Tuning a minibinder against RimM

RimM is a bacterial protein that helps the small ribosomal subunit mature. The site considered here is a patch of strands and neighboring loops toward its C-terminal end, facing two helices of a 64-residue minibinder.

Target sequence: MADDLGSADKLVRLGRIAGPHGVRGWIKVRSDTEPPEAILQYQPWLVGPDRREMRVADVAPKGRSLRIALEGIDDRNAAEALVGADIAVPRDRLPPLPQDRYYWADLVGCTVVTADERVLGEVVEMIETGANDVMRVRGDRERLVPFVPEIYVSSVDLEARRVEVNWDPEF

Starting binder: MTFQEKLKVLKEQLERAKSKFQAQAVIDIIRPIVLYGKLTPKESLQAMRFFLKSQRKYEELAAQ

In silico complex, binder last:
């Protein structure tokens, strides 16, 4: 019931409106993209539970947060009404990712295997540490595997829902 | 995942480590948590002590 609104396309959450910025309708955005500014290329955004289509009118200079003016939002009351709203787009609107970049949402649910095709489990969560991201892998036991290509992660195949790791199955 | 849950898994992984590479994988996770994590004073002490233990395990395995 609550999850049947993907229509023909699944929605991908790219961020969230975190608060107003100033008095002229600007907002702060918490972006889930890497880098954070990549969210700007996926317009129009579908905002909130009603999936209101919105376009970015302007952006502030880079700072600690991404600050955005949205078309049609020109005072603080209108900006405050949007706080807490998710920013999403249909998945088919996303450009193909470069081969070495991944959304966290695409990694969650992948099967994690070793080079010997031993299944370690499934990615259930991505953990931010302030350096490299870490996969929480749930199998016969919990494992934390740093998401570091070439060192700990040898390949990612999102079509097969498969992440191959340089990992001893007994570890 | 809470700090205590992360620490529990990392302790189990460190106990299983049989090579310096495996100990390094644990260190690569705990080090940024110690340096950049938003930890209570109790959690910070726990993280720092575990980081020291991880470094000792690495040194033991590297000497093999």
């Amino acid at each position: 019931m609550a999850d049947d609104l993907g229509s023909a396309d699944k929605l991908v959450r790219l961020g969230r409106i975190a608060g107003p910025h100033g008095v002229r309708g600007w907002i702060k955005v918490r972006s889930d993209t890497e880098p954070p500014e990549a969210i700007l290329q996926y317009q129009p955004w579908l905002v909130g539970p009603d999936r209101r289509e919105m376009r970015v009118a302007d952006v502030a200079p880079k700072g600690r947060s991404l600050r955005i003016a949205l078309e049609g939002i020109d005072d603080r009351n209108a900006a405050e009404a949007l706080v807490g709203a998710d920013i999403a787009v249909p998945r088919d609107r996303l450009p193909p990712l470069p081969q070495d970049r991944y959304y966290w949402a695409d990694l969650v649910g992948c099967t994690v295997v070793t080079a010997d095709e031993r299944v370690l489990g499934e990615v259930v969560e991505m953990i931010e540490t302030g350096a490299n991201d870490v996969m929480r892998v749930r199998g016969d036991r919990e494992r934390l595997v740093p998401f570091v290509p070439e060192i700990y992660v040898s390949s990612v195949d999102l079509e097969a829902r498969r992440v191959e790791v340089n990992w001893d199955p007994e570890f | 995942m809470t700090f205590q849950e992360k620490l529990k898994v990392l302790k189990e992984q460190l106990e299983r480590a049989k090579s310096k590479f495996q100990a390094q994988a644990v260190i690569d996770i705990i080090r940024p948590i110690v340096l950049y994590g938003k930890l209570t004073p109790k959690e910070s002490l726990q993280a720092m002590r575990f980081f020291l233990k991880s470094q000792r395990k690495y040194e033991e395995l590297a000497a093999q």

The target's strands contribute I127, V134, L144 and P146, alongside charged E125, R136, E142 and R143. Its loops add T129, G130, A131, R141 and the aromatics Y152, W167 and F171. All structures and binding effects here are model predictions, so experiments might show something different. Every replacement is in the binder, and each mutant is built from and compared with the best design so far.

Problem: Binder L10, in helix 1, rests on target L144, while Q22, in helix 2, lies against target F171. What do L10E and Q22K do together?

Solution: The pair is predicted to impair binding severely, and the starting design stays. No reliable pose emerges, so the new contacts are unknown. Putting charges against two hydrophobic side chains is plausibly costly, though either replacement could be responsible.

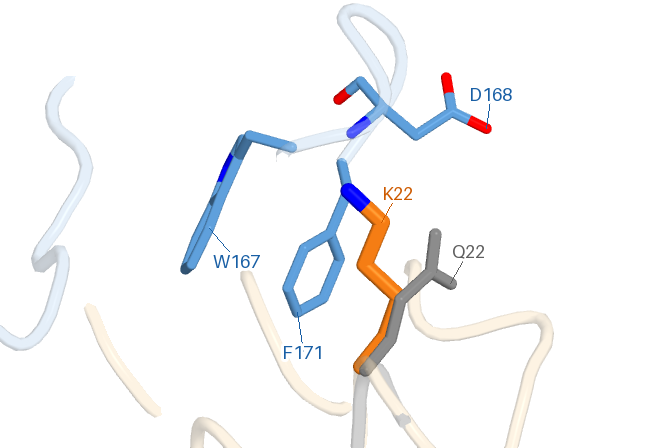
Q22K laid onto the earlier pose near target W167, D168 and F171, with the old side chain gray, the new one orange and target residues blue. The close-ups each come from a single predicted structure, whose polar contacts are dashed; the text goes by what most predictions agree on, which may be fewer bonds.

Problem: K6, in helix 1, leans on target I127. How does K6M fare?

Solution: This mutant is predicted to bind much more tightly and becomes the best design so far. M6 only grazes target I127 and L144, so the likely benefit is the removal of a charge beside a hydrophobic patch, more than any added packing.

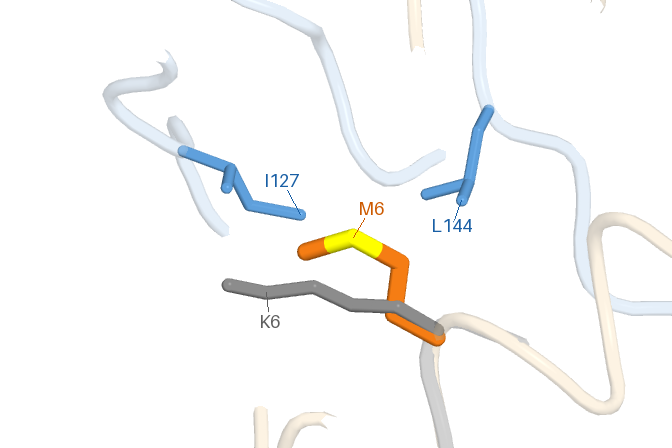
K6M beside target I127 and L144.

Problem: K11 and E15, both in helix 1, make no lasting contact with the target. What happens with K11E and E15A?

Solution: Predicted affinity is higher, and both replacements are carried forward. Neither new residue settles against the target, so contacts do not explain the gain. Alanine's preference for helices or the altered surface charge may contribute.

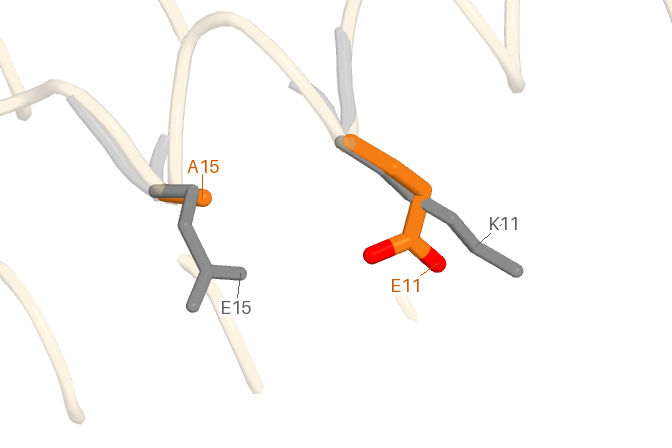
K11E and E15A, with no target residue near enough to draw.

Problem: Q13, in helix 1, lies against target R143, L144 and F171 and hydrogen bonds to the L144 backbone. I33, in helix 2, touches target T129. What is the effect of Q13M with I33Y?

Solution: The mutant is predicted to bind more weakly and is dropped. M13 adds contact with target W167 but cannot make the hydrogen bond, and binder R16 loses touch with target F171. Y33 still meets T129. The missing bond is a reasonable suspect, but so is the bulkier residue at 33.

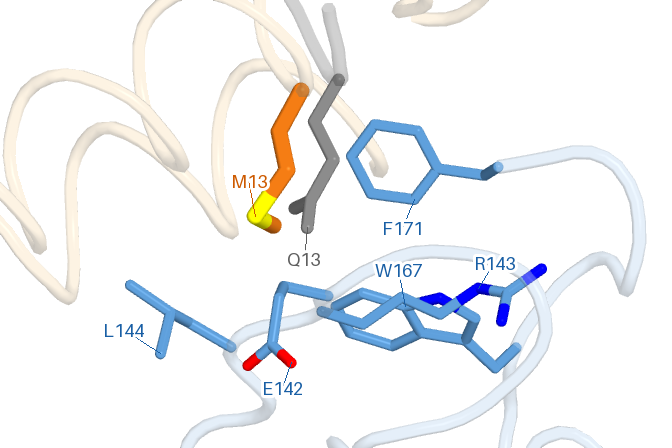
Q13M among target R143, L144, W167 and F171.

Problem: M6 sits at the edge of the interface, just brushing target L144. What does M6D do?

Solution: Predicted affinity falls sharply, so M6 stays. D6 forms a salt bridge with target R136, but binder M1 loses its packing against target I127 and L144. The ion pair apparently cannot pay for disturbing this hydrophobic patch, and aspartate is also a poor helix former.

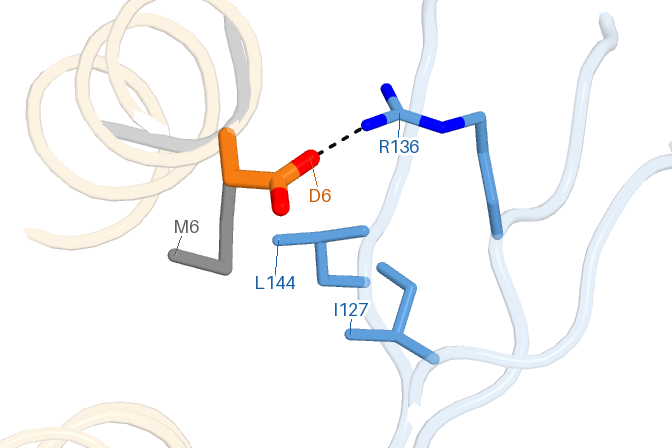
M6D near target I127, R136 and L144, with the old binder laid onto the new pose.

Problem: I33 rests against the target's loop residue T129. How does I33S change things?

Solution: It is predicted to impair binding and is not kept. Serine hardly reaches T129, which suggests that isoleucine's larger nonpolar surface is useful here.

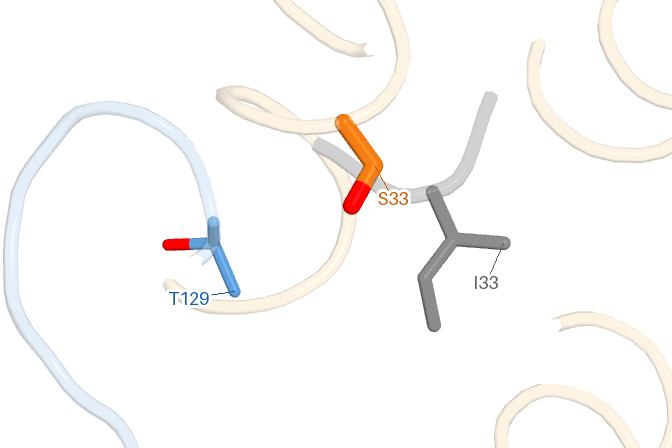
I33S beside target T129.

Problem: M6 skims target L144, and I33 contacts target T129. What follows from M6L plus I33Y?

Solution: Much weaker binding is predicted, and neither replacement is retained. L6 packs against target I127 and L144, and Y33 stays on T129, so the contacts offer no clear explanation. Both mutants with I33Y have lost ground, which casts suspicion on tyrosine without isolating it.

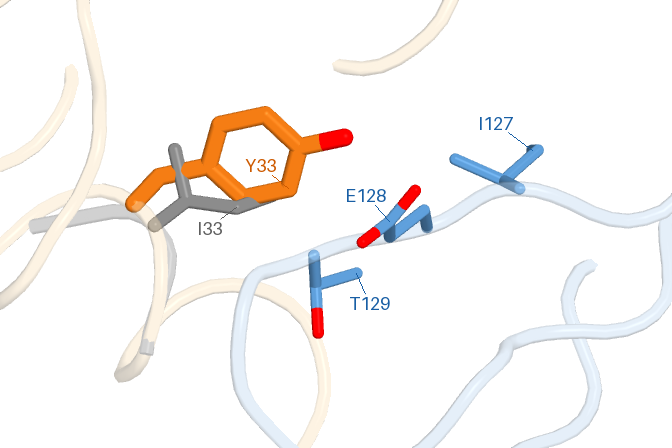
I33Y near target I127, E128 and T129, with the old binder laid onto the new pose.

Problem: Q13 hydrogen bonds to the backbone of target L144, and Y36, in helix 2, covers target G130. What do Q13F and Y36Q do?

Solution: Together they are predicted to impair binding greatly, and are set aside. F13 keeps the old neighbors and adds target W167, while Q36 touches T129 as well as G130. Those additions probably fail to make up for losing the hydrogen bond, the ring over G130, or both.

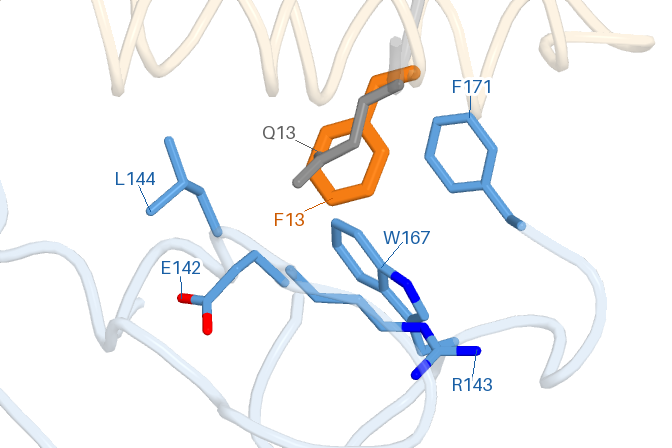
Q13F among target R143, L144, W167 and F171.

Problem: R16, in helix 1, lies against target F171 and R141, close to the latter's like charge. I33 touches target T129. How does R16H with I33V turn out?

Solution: Predicted affinity is far lower, so the best design so far is unchanged. H16 leaves R141 and scarcely meets F171, while V33 remains on T129. Arginine's long side chain may provide packing worth more than the repulsion costs, although the smaller valine could share the blame.

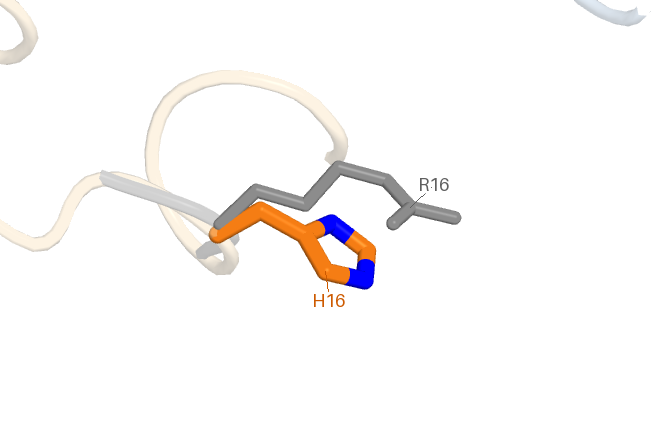
R16H, with the old binder laid onto the new pose and no target residue near enough to draw.

Problem: S19, in the loop between helices 1 and 2, has no regular contact with the target. What does S19N do?

Solution: It is predicted to weaken binding, and serine stays. N19 makes no lasting contact either, but binder F21 comes away from target Y152, and binder M1 from target I127. Serines just before a helix often cap it, so this one may help position the binder's helices.

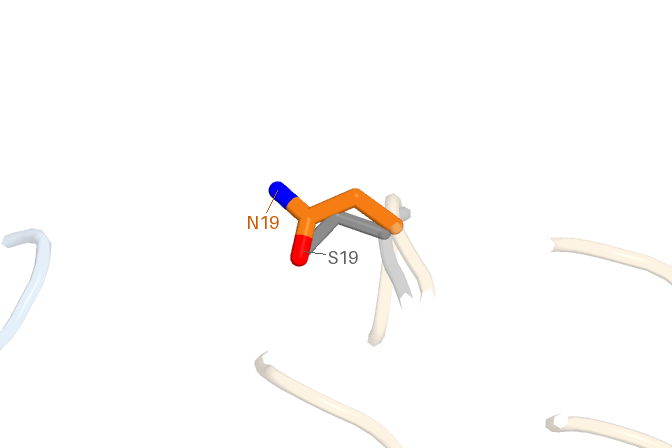
S19N, with the old binder laid onto the new pose and no target residue in range.

Problem: M1, at the binder's N-terminus, lies on target I127, R136 and L144, and its backbone hydrogen bonds to target E125. Q22 touches target F171. What is the result of M1K and Q22M?

Solution: This mutant is predicted to bind far more weakly and is discarded. K1 holds no steady contact, and binder Q13 loses target R143, although M22 adds target D168 and M6 settles onto L144. Losing the N-terminal anchor seems the likelier cause, since lysine is a poor match for hydrophobic residues flanked by an arginine.

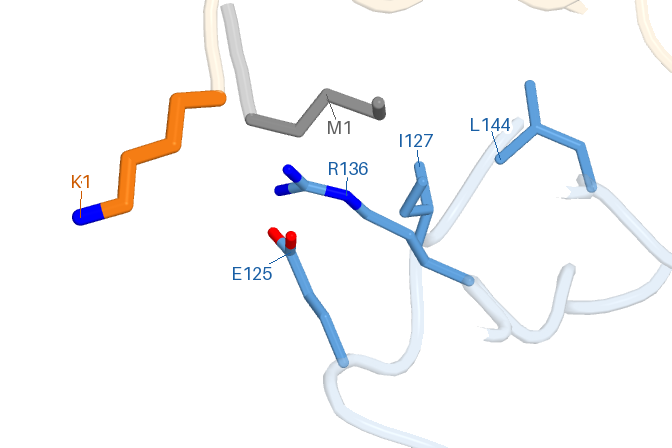
M1K near target E125, I127, R136 and L144.

Problem: L35, in helix 2, and M48, in helix 3, have no persistent target contacts. What comes of L35I and M48R?

Solution: The pair is predicted to improve binding, and both join the best design so far. Neither new side chain engages the target, so the interface does not explain the result. An effect on the binder's own fold or surface is possible.

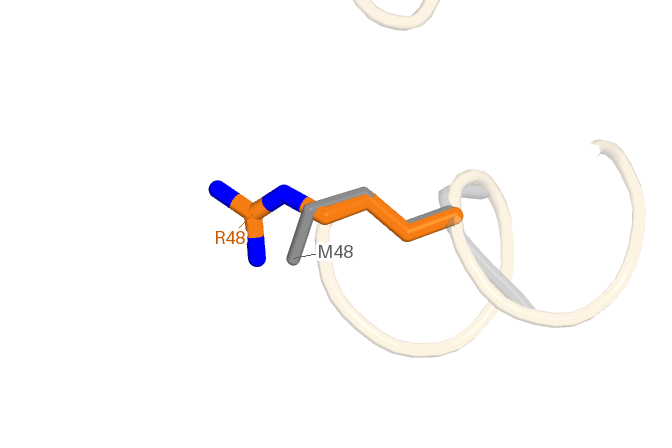
M48R, with no target residue close enough to show.

Problem: Y36 lies over target G130. What does Y36F do?

Solution: Predicted affinity is essentially unchanged, and Y36 is retained. Phenylalanine covers G130 too, suggesting that the ring supplies the contact and the hydroxyl adds little.

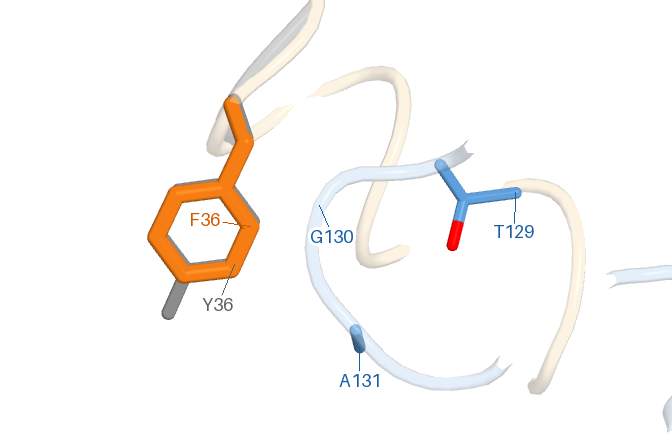
Y36F beside target T129, G130 and A131.

Problem: M6 lightly touches target L144, while F21, in helix 2, packs against target Y152. How do M6R and F21W perform?

Solution: The combination is predicted to impair binding and is left behind. R6 lies on target I127, and W21 extends beyond Y152 to N166 and W167. A returning charge at position 6 would fit the results with lysine and aspartate, but tryptophan's own effect remains unknown.

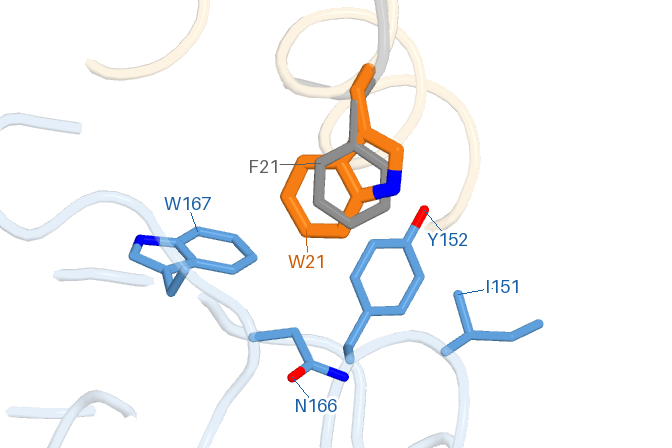
F21W among target I151, Y152, N166 and W167.

Problem: L10 sits against target L144. What happens with L10M?

Solution: The mutant is predicted to bind about as tightly as before, so L10 stays. M10 makes only glancing contact with L144, while binder M6 now packs against target I127. The two methionines may be sharing the job of covering this patch.

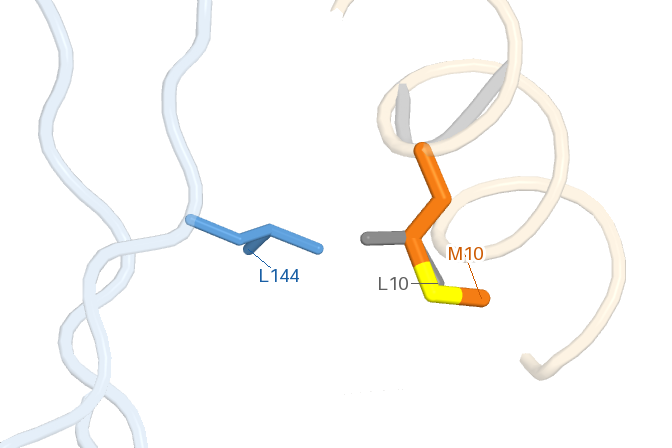
L10M beside target L144.

Problem: M6 grazes target L144, and D28, in helix 2, both touches and hydrogen bonds to target Y152. What do M6V and D28M do?

Solution: Little change in affinity is predicted, and the pair is not adopted. V6 packs against L144, and M28 gives up the hydrogen bond but contacts target V148 and Y152. Binder F21 gains target I151 and a backbone hydrogen bond to Y152, while binder A25 meets target P146. These gains may offset the lost bond.

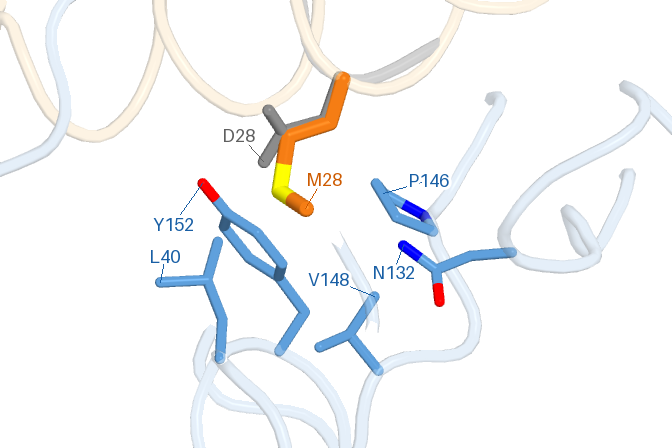
D28M near target P146, V148 and Y152, with the old binder laid onto the new pose.

Problem: M1 contacts target R136 and L144 and bonds through its backbone to E125, while Q13 bonds to the L144 backbone. What is the effect of M1R with Q13W?

Solution: Predicted affinity is much lower, and the mutant is not kept. The pose shifts, R1 only brushes E125, and W13 adds target W167 but loses the hydrogen bond. Binder V9 leaves target E142 and R143, and binder R16 leaves R141. New contacts from binder Q22 to target D168 and binder Y36 to target A131 apparently cannot compensate for loosening helix 1.

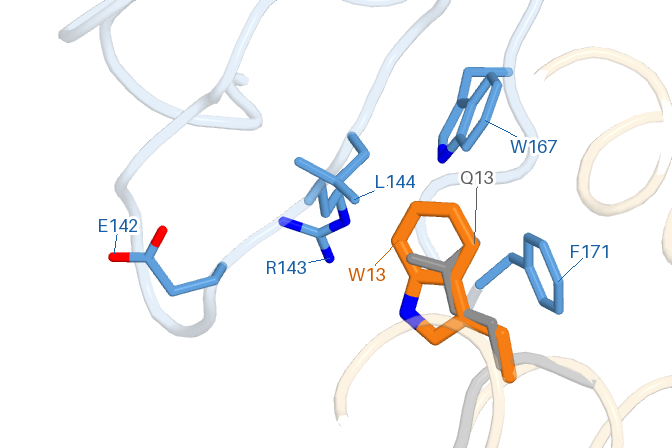
Q13W near target R143, L144, W167 and F171, with the old binder laid onto the new pose.

The best design overall carries K6M, K11E, E15A, L35I and M48R. It has a confidently modelled interface and is predicted to bind much more tightly than the start, although none of these five residues holds a steady target contact.

Final binder: MTFQEMLKVLEEQLARAKSKFQAQAVIDIIRPIVIYGKLTPKESLQARRFFLKSQRKYEELAAQ

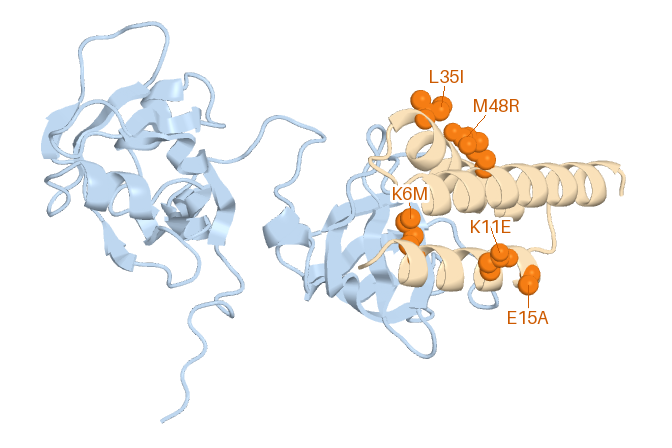
The whole final complex, with the target pale blue, the binder pale orange and side chains that differ from the start as orange spheres.

The predictions favor nonpolar cover over the target's strands, with binder M1, V9, L10 and I29 gathered around target L144. Position 10 accepts leucine or methionine. Position 6 does well with methionine and may tolerate valine, but charge there is best avoided, even when it forms a salt bridge. Positive replacements at position 1 also fare poorly, though they appear only in pairs.

The favored polar anchor is Q13, bonded to the backbone of target L144. Every mutant with a hydrophobic residue there has lower predicted affinity, with the caveat that each carries a second replacement. Long R16 against target F171 and S19 in the connecting loop also look worth keeping.

Along helix 2, the predictions favor keeping F21 and small A25 against target Y152, while position 28 appears to allow either a hydrogen-bonding aspartate or a packing methionine. At the target's T129 and G130 loop, they favor isoleucine at 33 over the smaller and bulkier residues tried, and an aromatic ring at 36. Extra contacts that come at the expense of these existing ones are generally not predicted to help.